User: The target is an SRPBCC family protein from an Actinomycetes bacterium.

Target sequence: MAELTTGSTEIAAAPDAVMRVLTDFGAYPEWAGVKTAEVRATDATGRPSEVEMTVSQMGFEAAYTLAYDYAPDDGGFSWTTKEATGVVKDVQGSYVLQPDGQGTNVTYELALELTISLPGFLKRQAEKQVISMALEGLKQRVEGT

Starting antibody Fv, with heavy (HC) and light (LC) chains each numbered sequentially: VH: QVQLVQSGAEVKKPGESVKVSCKASGYTFTDWDIHWVRQAPGQGLEWMGWIDTSSGSTQYNEKFKGRVTITADKSTSTAYMELSSLRSEDTAVYYCARETDTGFYWGQGTTVTVSS VL: DIQMTQSPSSLSASVGDRVTITCKASQNINYYLAWYQQKPGKAPKLLISSFNTLQSGVPSRFSGSGSGTDFTLTISSLQPEDFATYFCQQLYNAPLTFGQGTKVEIK

Predicted complex (target, then binder):
């Protein structure tokens, strides 16, 4: 079974502002730790439903296409892997957005499977770093500067 | 002070099995994987497998798959390696090791001699 | 499987000499490489982790360098206690293979 890793952060912006950054997949190379991101399909409401990404981070190379499913009311979204190559075998996860005063509590959940067999300490460090980078990048991007 | 203390030397005959223990202390046992490595006399080092001490999940070198079983007992902070269907070429020193930041800390080794 | 090839297989050097040992991986292992020292009858001792990080208690005359597939262990001024066998290990992908070793003899 893939282990689920979770993290959260508080972002000083309303859920709709956070959601605008999260759904702007073409801009992910600027903040999300991906090398490229390209929308491949949209859903019936016109929102991105399949996105192809490449990653070249921490000495790892991977490419994958993720299928996205949106929560109502700017509540976030989840994804599953349509296809993957390189060091990533499977990526599943979600962003959950909950209003918190004038800001948003963002919870990030990730289940990551790799094609290589790293020792467990190194694998656990990599998982924690992926979560931390995503949340810190999102916070900085949304909060503006 | 991380310590890995292994069970004593064993003398076995071909076809028998051996089970080596590795008692860990000085750290939280379930935070770190345990690996097993062997070294035949005058030879290099050969990785046999690991166990995730938290989940019990294992991965084995295919060279030994089917003959090696690695287990862990959380209540005693002890890992075990069992090698079955022993052959004379299995004569070696067997080490347990705890992973660290890109490397291993090693137990003292257990000599297993397989002779007819 | 990732093959690790060390050079030379053995060497003789005098106290004070600079010694270099190389380790070549059959594919890119990034920085997931360790160096060990092993004296006769003893367990291996970790010298360098993550290809160039010197372990606590290891003399500063030991250093590691390299990248990707080609790595080097250097002893800047060989001492009598450095007589041992040295080997590298990749920790990038199981099976976590070792180099065949380099025996250092002091003359």
């Amino acid at each position: 079974m893939a282990e689920l890793t979770t993290g959260s952060t508080e972002i000083a912006a309303a859920p709709d502002a956070v959601m605008r950054v999260l759904t702007d997949f073409g801009a992910y190379p600027e903040w999300a730790g991906v090398k490229t991101a390209e929308v491949r399909a949209t859903d019936a409401t016109g929102r991105p439903s399949e996105v192809e990404m490449t990653v070249s981070q921490m000495g790892f190379e991977a490419a994958y296409t993720l299928a996205y499913d949106y929560a109502p009311d700017d509540g976030g979204f989840s994804w599953t892997t349509k296809e993957a190559t390189g060091v990533v075998k499977d990526v599943q996860g979600s962003y959950v957005l909950q209003p918190d005063g004038q800001g948003t509590n963002v919870t990030y959940e990730l289940a990551l499977e790799l094609t290589i067999s790293l020792p467990g300490f190194l694998k656990r460090q990599a998982e924690k770093q992926v979560i931390s980078m995503a949340l810190e990048g999102l916070k900085q991007r949304v909060e503006g500067t | 002070q991380v310590q890995l203390v292994q069970s004593g030397a064993e003398v076995k005959k071909p076809g028998e099995s051996v089970k080596v223990s590795c008692k860990a202390s000085g750290y939280t046992f379930t935070d770190w994987d345990i690996h097993w490595v062997r070294q035949a006399p005058g030879q290099g080092l050969e990785w046999m497998g690991w166990i995730d001490t938290s989940s019990g999940s294992t991965q084995y070198n295919e060279k030994f798959k089917g003959r090696v079983t690695i287990t862990a007992d959380k209540s005693t902070s002890t890992a075990y390696m069992e090698l079955s269907s022993l052959r004379s070429e299995d004569t070696a020193v067997y080490y347990c090791a705890r992973e660290t930041d890109t490397g291993f800390y090693w137990g003292q080794g257990t000599t297993v001699t397989v002779s007819s | 499987d990732i093959q690790m090839t060390q050079s030379p297989s053995s060497l003789s050097a005098s106290v004070g000499d600079r010694v270099t040992i190389t380790c070549k991986a059959s594919q890119n292992i990034n920085y997931y490489l360790a160096w060990y020292q092993q004296k006769p009858g003893k367990a291996p001792k970790l010298l360098i982790s993550s290809f160039n990080t010197l372990q606590s208690g290891v003399p500063s005359r030991f250093s590691g360098s390299g990248s990707g597939t080609d790595f080097t262990l250097t002893i800047s001024s060989l001492q009598p206690e450095d007589f041992a066998t040295y080997f590298c290990q990749q920790l990038y992908n199981a099976p976590l293979t070792f180099g065949q070793g380099t025996k250092v003899e002091i003359k």

Model: Every structure and binding outcome here is a computed prediction, and none comes from an experiment.

User: The first trial combines HC T100S, LC Y32N and LC N93D. What happens?

Model: HC T100 grazes target F121, and LC Y32 rests against target F60, L118 and L122. LC N93 touches target I116 and hydrogen-bonds to the backbone of target S117. The combination is disfavored by the calculation and yields no reliable pose, so the starting design remains the running best. Removing an aromatic ring from a hydrophobic patch may be responsible, but the three effects cannot be separated.

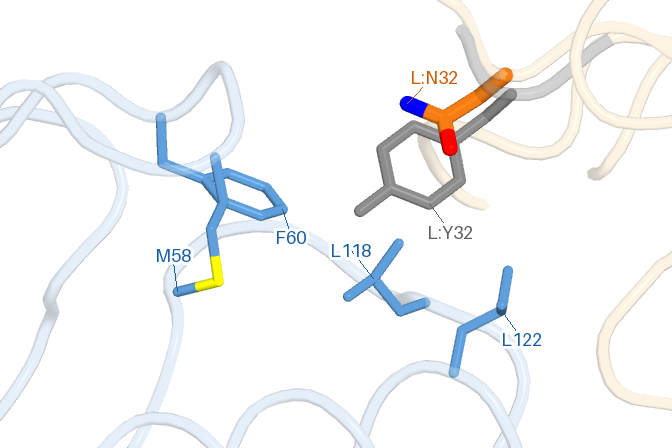
LC Y32N near target M58, F60, L118 and L122, with the old side chain gray, the new one orange and target residues blue. Dashes in these pictures mark polar contacts in a single prediction; the discussion ignores those that don't recur across predictions.

User: What about HC D33E?

Model: HC D33 hydrogen-bonds to the backbone of target G120. The mutation is predicted to improve binding and joins the running best. Glutamate keeps that bond, and its extra methylene may let it reach the backbone more comfortably. Elsewhere, LC L96 replaces LC L91 against target P119, and LC N30 loses its hydrogen bond to the backbone of target M58.

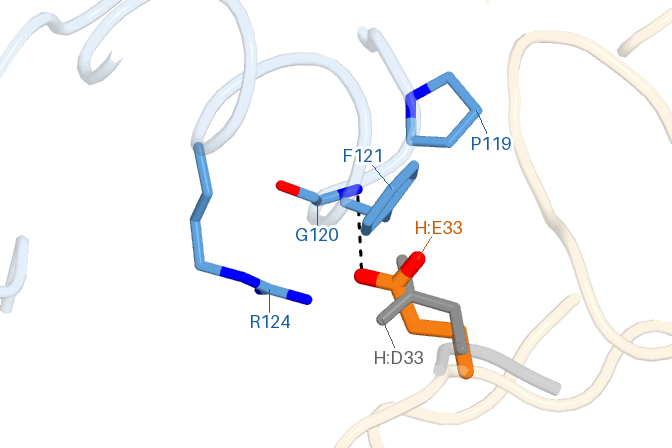
HC D33E with target P119, G120, F121 and R124.

User: And HC E33L together with LC Y31T?

Model: HC E33 holds the backbone of target G120, while LC Y31 lies against target M58. The modelled interface deteriorates sharply, leaving no dependable pose, and both mutations are dropped. Leucine cannot make a side-chain hydrogen bond, and threonine offers methionine less surface than a ring does. Either loss could matter.

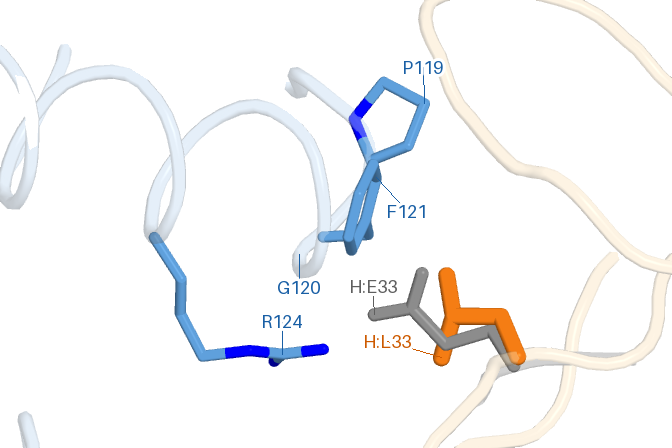
HC E33L beside target P119, G120, F121 and R124.

User: How does HC E33D fare with LC L91D?

Model: HC E33 bonds to target G120, and LC L91 now touches target L122. This pair is predicted to be very damaging, with no trustworthy placement, and is discarded. Aspartate at HC 33 supports a pose in the starting design, so suspicion falls mainly on putting a charge at LC 91, beside a hydrophobic target residue.

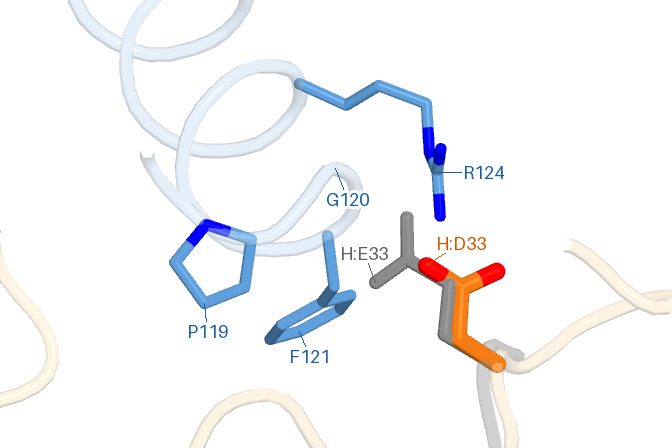
HC E33D shown with target P119, G120, F121 and R124.

User: What does LC Y92I do alone?

Model: LC Y92, in CDR-L3, sits against target F60 and I116. The calculation strongly disfavors isoleucine and cannot settle on a pose, so tyrosine stays. Hydrophobicity alone appears insufficient: a shorter, branched side chain probably cannot span these two target segments as the ring does.

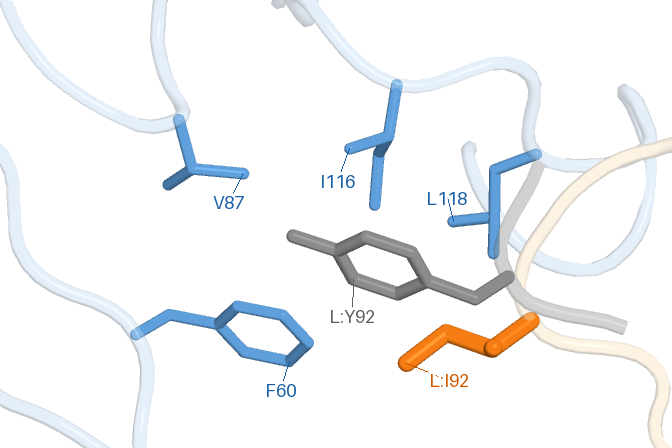
LC Y92I among target F60, V87, I116 and L118.

User: What about LC N30F?

Model: LC N30, in CDR-L1, contacts target F60. The modelled interface improves, and the mutation is carried forward. Phenylalanine lies against target G59 and E61, while LC Y32 and LC Y92 gain hydrogen bonds to the backbones of target M58 and G59, respectively. Glycine leaves its backbone accessible to a flat ring, which may help seat this loop against both tyrosines.

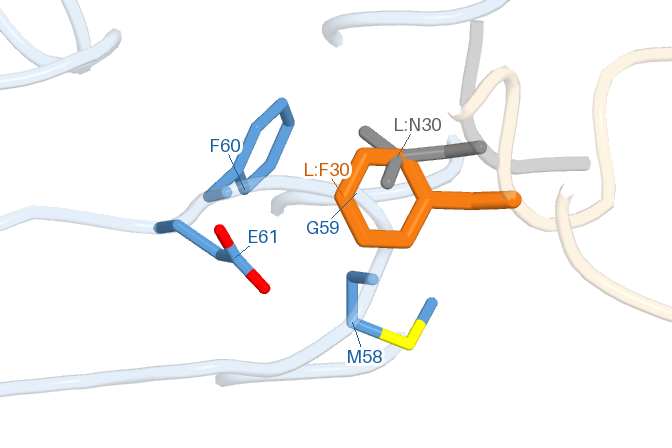
LC N30F alongside target M58, G59, F60 and E61.

User: Suppose HC T53P, HC E99L and HC T102G come together?

Model: HC T53 has no persistent target contact, HC E99 leans on target F121, and HC T102 only brushes target L122. The trio is predicted to impair binding severely and is not kept. No credible pose emerges to explain why. Glycine might loosen CDR-H3, but this trial cannot single out a cause.

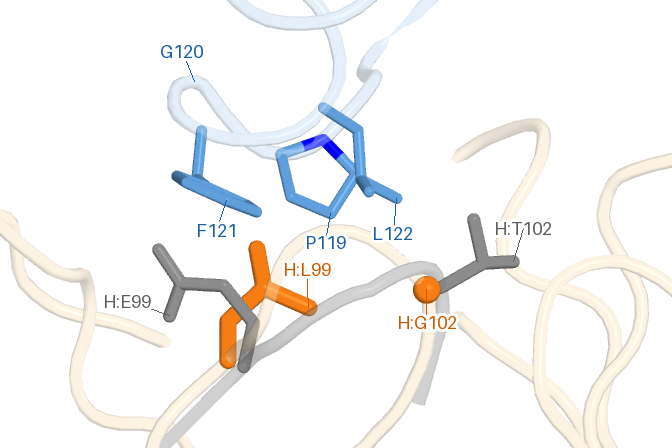
HC E99L and HC T102G with target P119, G120, F121 and L122.

User: And HC E99L by itself?

Model: HC E99 again starts against target F121. The mutation is predicted to be tolerated, with essentially no change, so the running best keeps glutamate. Leucine reaches target P119, F121 and L122, while HC W50 loses contact with target S117. Broader hydrophobic contact brings no clear gain here, but this mutation alone does not account for the previous result.

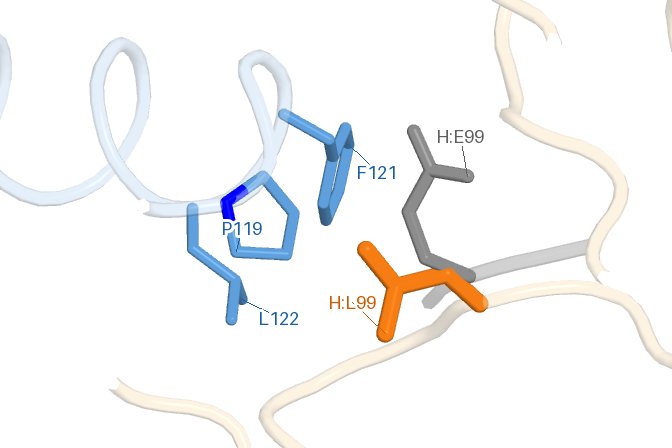
HC E99L beside target P119, F121 and L122.

User: What comes of HC W32P with HC F104L?

Model: HC W32, in CDR-H1, touches target F121, whereas HC F104 makes no lasting contact with the target. The pair is favored by the calculation, and both enter the running best. Proline still meets target F121, leucine stays off the target, and HC Q59 loses its hydrogen bond to target S117. These contacts do not explain the gain, which might reflect a change in loop shape from either mutation.

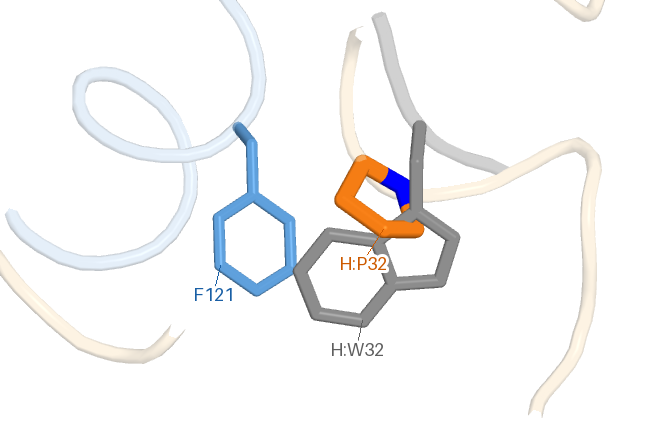
HC W32P next to target F121.

User: How about HC E99D, LC F30W and LC Y92N?

Model: HC E99 contacts target F121, and LC F30 covers target G59 and E61. LC Y92 touches target G59 and I116 and hydrogen-bonds to that glycine's backbone. The modelled interface deteriorates greatly, with no reliable pose, and the running best stands. Losing LC Y92 is a plausible cause, given the isoleucine trial, though the other mutations may contribute.

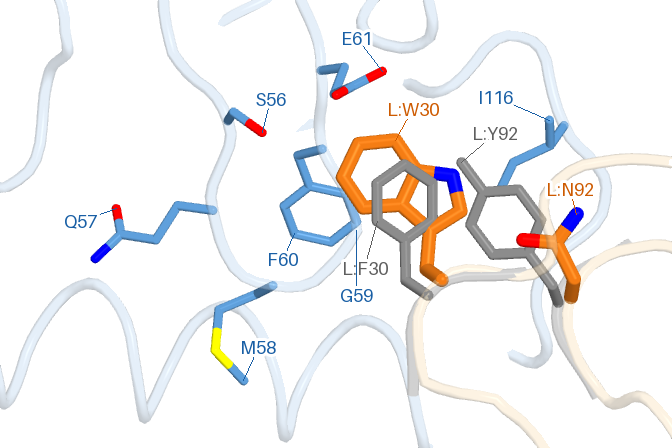
LC F30W and LC Y92N with target residues S56 through E61 and I116.

User: What is the prediction for HC P32L plus HC D101V?

Model: HC P32 rests on target F121, and HC D101 makes glancing contact with target F121, L122 and Q125. The pair is heavily disfavored by the calculation and is set aside. Without a dependable pose, the reason is uncertain. Both mutations add hydrophobic surface, but either might disturb the loops around target F121.

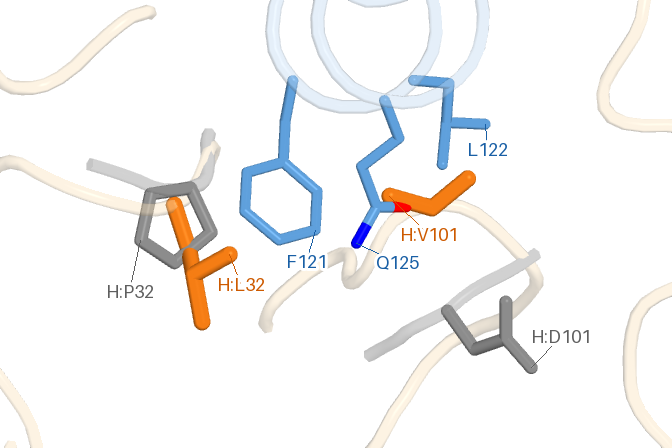
HC D101V and HC P32L near target F121, L122 and Q125.

User: What happens with HC T53P, HC E99L and LC Y31F?

Model: HC T53 has no stable partner on the target, HC E99 touches target F121, and LC Y31 touches target M58. The combination is predicted to be advantageous, so all three are carried forward. HC P53 remains without steady contact, HC L99 spreads across target P119, F121 and L122, and LC F31 retains target M58. Contacts disappear between HC W50 and target S117, and between LC L91 and target L122.

Nonpolar side chains plausibly suit these hydrophobic partners, but no single mutation earns the credit, and HC E99L alone is neutral in its earlier trial. The result also casts suspicion on HC T102G in the earlier trio, although the surrounding sequence differs.

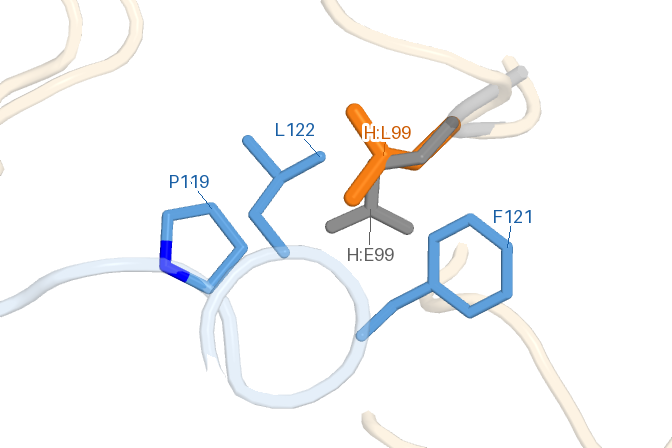
HC E99L with target P119, F121 and L122.

User: And LC A94H?

Model: LC A94 shares a backbone-to-backbone hydrogen bond with target S117. Histidine is predicted to impair binding greatly, so alanine stays. The new residue keeps that bond and adds packing against target S117. HC Q59 regains its hydrogen bond to that serine, and HC T102 settles against target L122. However, HC D31 loses both its contact with target F121 and its salt bridge to target R124. The larger side chain may shift the antibody, gaining some contacts at the expense of more valuable ones.

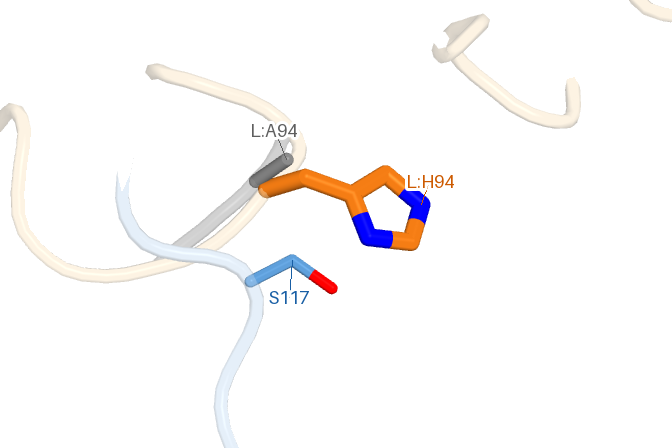
LC A94H beside target S117.

User: What does LC Y92R do?

Model: LC Y92 bridges target G59 and I116, with a hydrogen bond to the glycine's backbone. Arginine is predicted to be highly damaging, gives no convincing pose and is not adopted. It has length and hydrogen-bond donors, but is charged and flexible. Together with the isoleucine and asparagine variants, this suggests a preference for tyrosine's neutral, rigid ring.

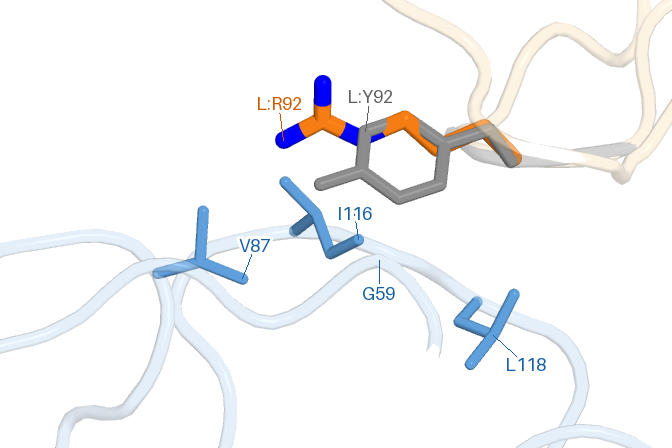
LC Y92R among target G59, V87, I116 and L118.

User: How does HC E33N fare with LC Y32W?

Model: HC E33 touches target P119 and hydrogen-bonds to the backbones of target G120 and F121. LC Y32 nestles against target M58, L118 and L122 and bonds to the methionine's backbone. The calculation strongly disfavors the pair and finds no secure pose, leaving the running best unchanged. Shorter, uncharged asparagine may hold the start of the target helix poorly, while tryptophan lacks the hydroxyl and may crowd its neighbors. Neither effect is isolated.

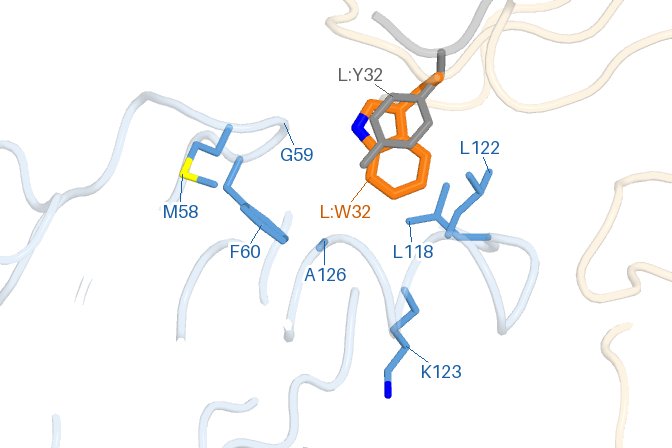
LC Y32W with target M58, G59, F60, L118, L122, K123 and A126.

User: Which design is best overall?

Model: It carries HC W32P, D33E, T53P, E99L and F104L, plus LC N30F and Y31F. The calculation favors it by a wide margin over the start, and its interface is modelled with confidence.

Final design: VH: QVQLVQSGAEVKKPGESVKVSCKASGYTFTDPEIHWVRQAPGQGLEWMGWIDPSSGSTQYNEKFKGRVTITADKSTSTAYMELSSLRSEDTAVYYCARLTDTGLYWGQGTTVTVSS VL: DIQMTQSPSSLSASVGDRVTITCKASQNIFFYLAWYQQKPGKAPKLLISSFNTLQSGVPSRFSGSGSGTDFTLTISSLQPEDFATYFCQQLYNAPLTFGQGTKVEIK

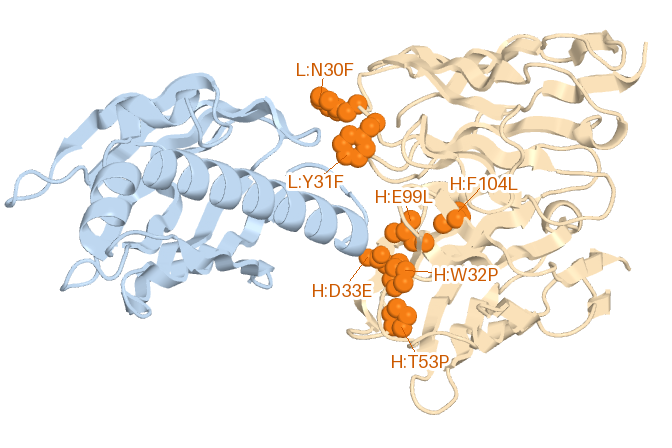
The whole final complex, with the target pale blue, the binder pale orange and side chains that differ from the start as orange spheres.

User: What does this target want from a binder?

Model: The predictions favor hydrophobic packing and hydrogen bonds to the target backbone, across two stretches. Along target I116 to R124, they favor glutamate at HC 33 to hold the start of the helix. HC P32, W50 and L99 supply nonpolar surface around target L118 to L122, although glutamate does about as well at HC 99 in a direct comparison. HC D31 pairs with target R124, while LC N93 and a small LC A94 bond to the backbone of target S117.

Along target M58 to E61, the predictions favor aromatic rings: phenylalanine at LC 30, phenylalanine or tyrosine at LC 31, and tyrosines at LC 32 and LC 92, which link both stretches and hydrogen-bond to the loop.

The clearest things to avoid are replacing LC Y92 with isoleucine or arginine and enlarging LC A94 to histidine. With less certainty, because the mutations come in groups, the predictions also argue against removing the carboxylate at HC 33, replacing LC Y32, placing aspartate at LC 91 or introducing glycine at HC 102.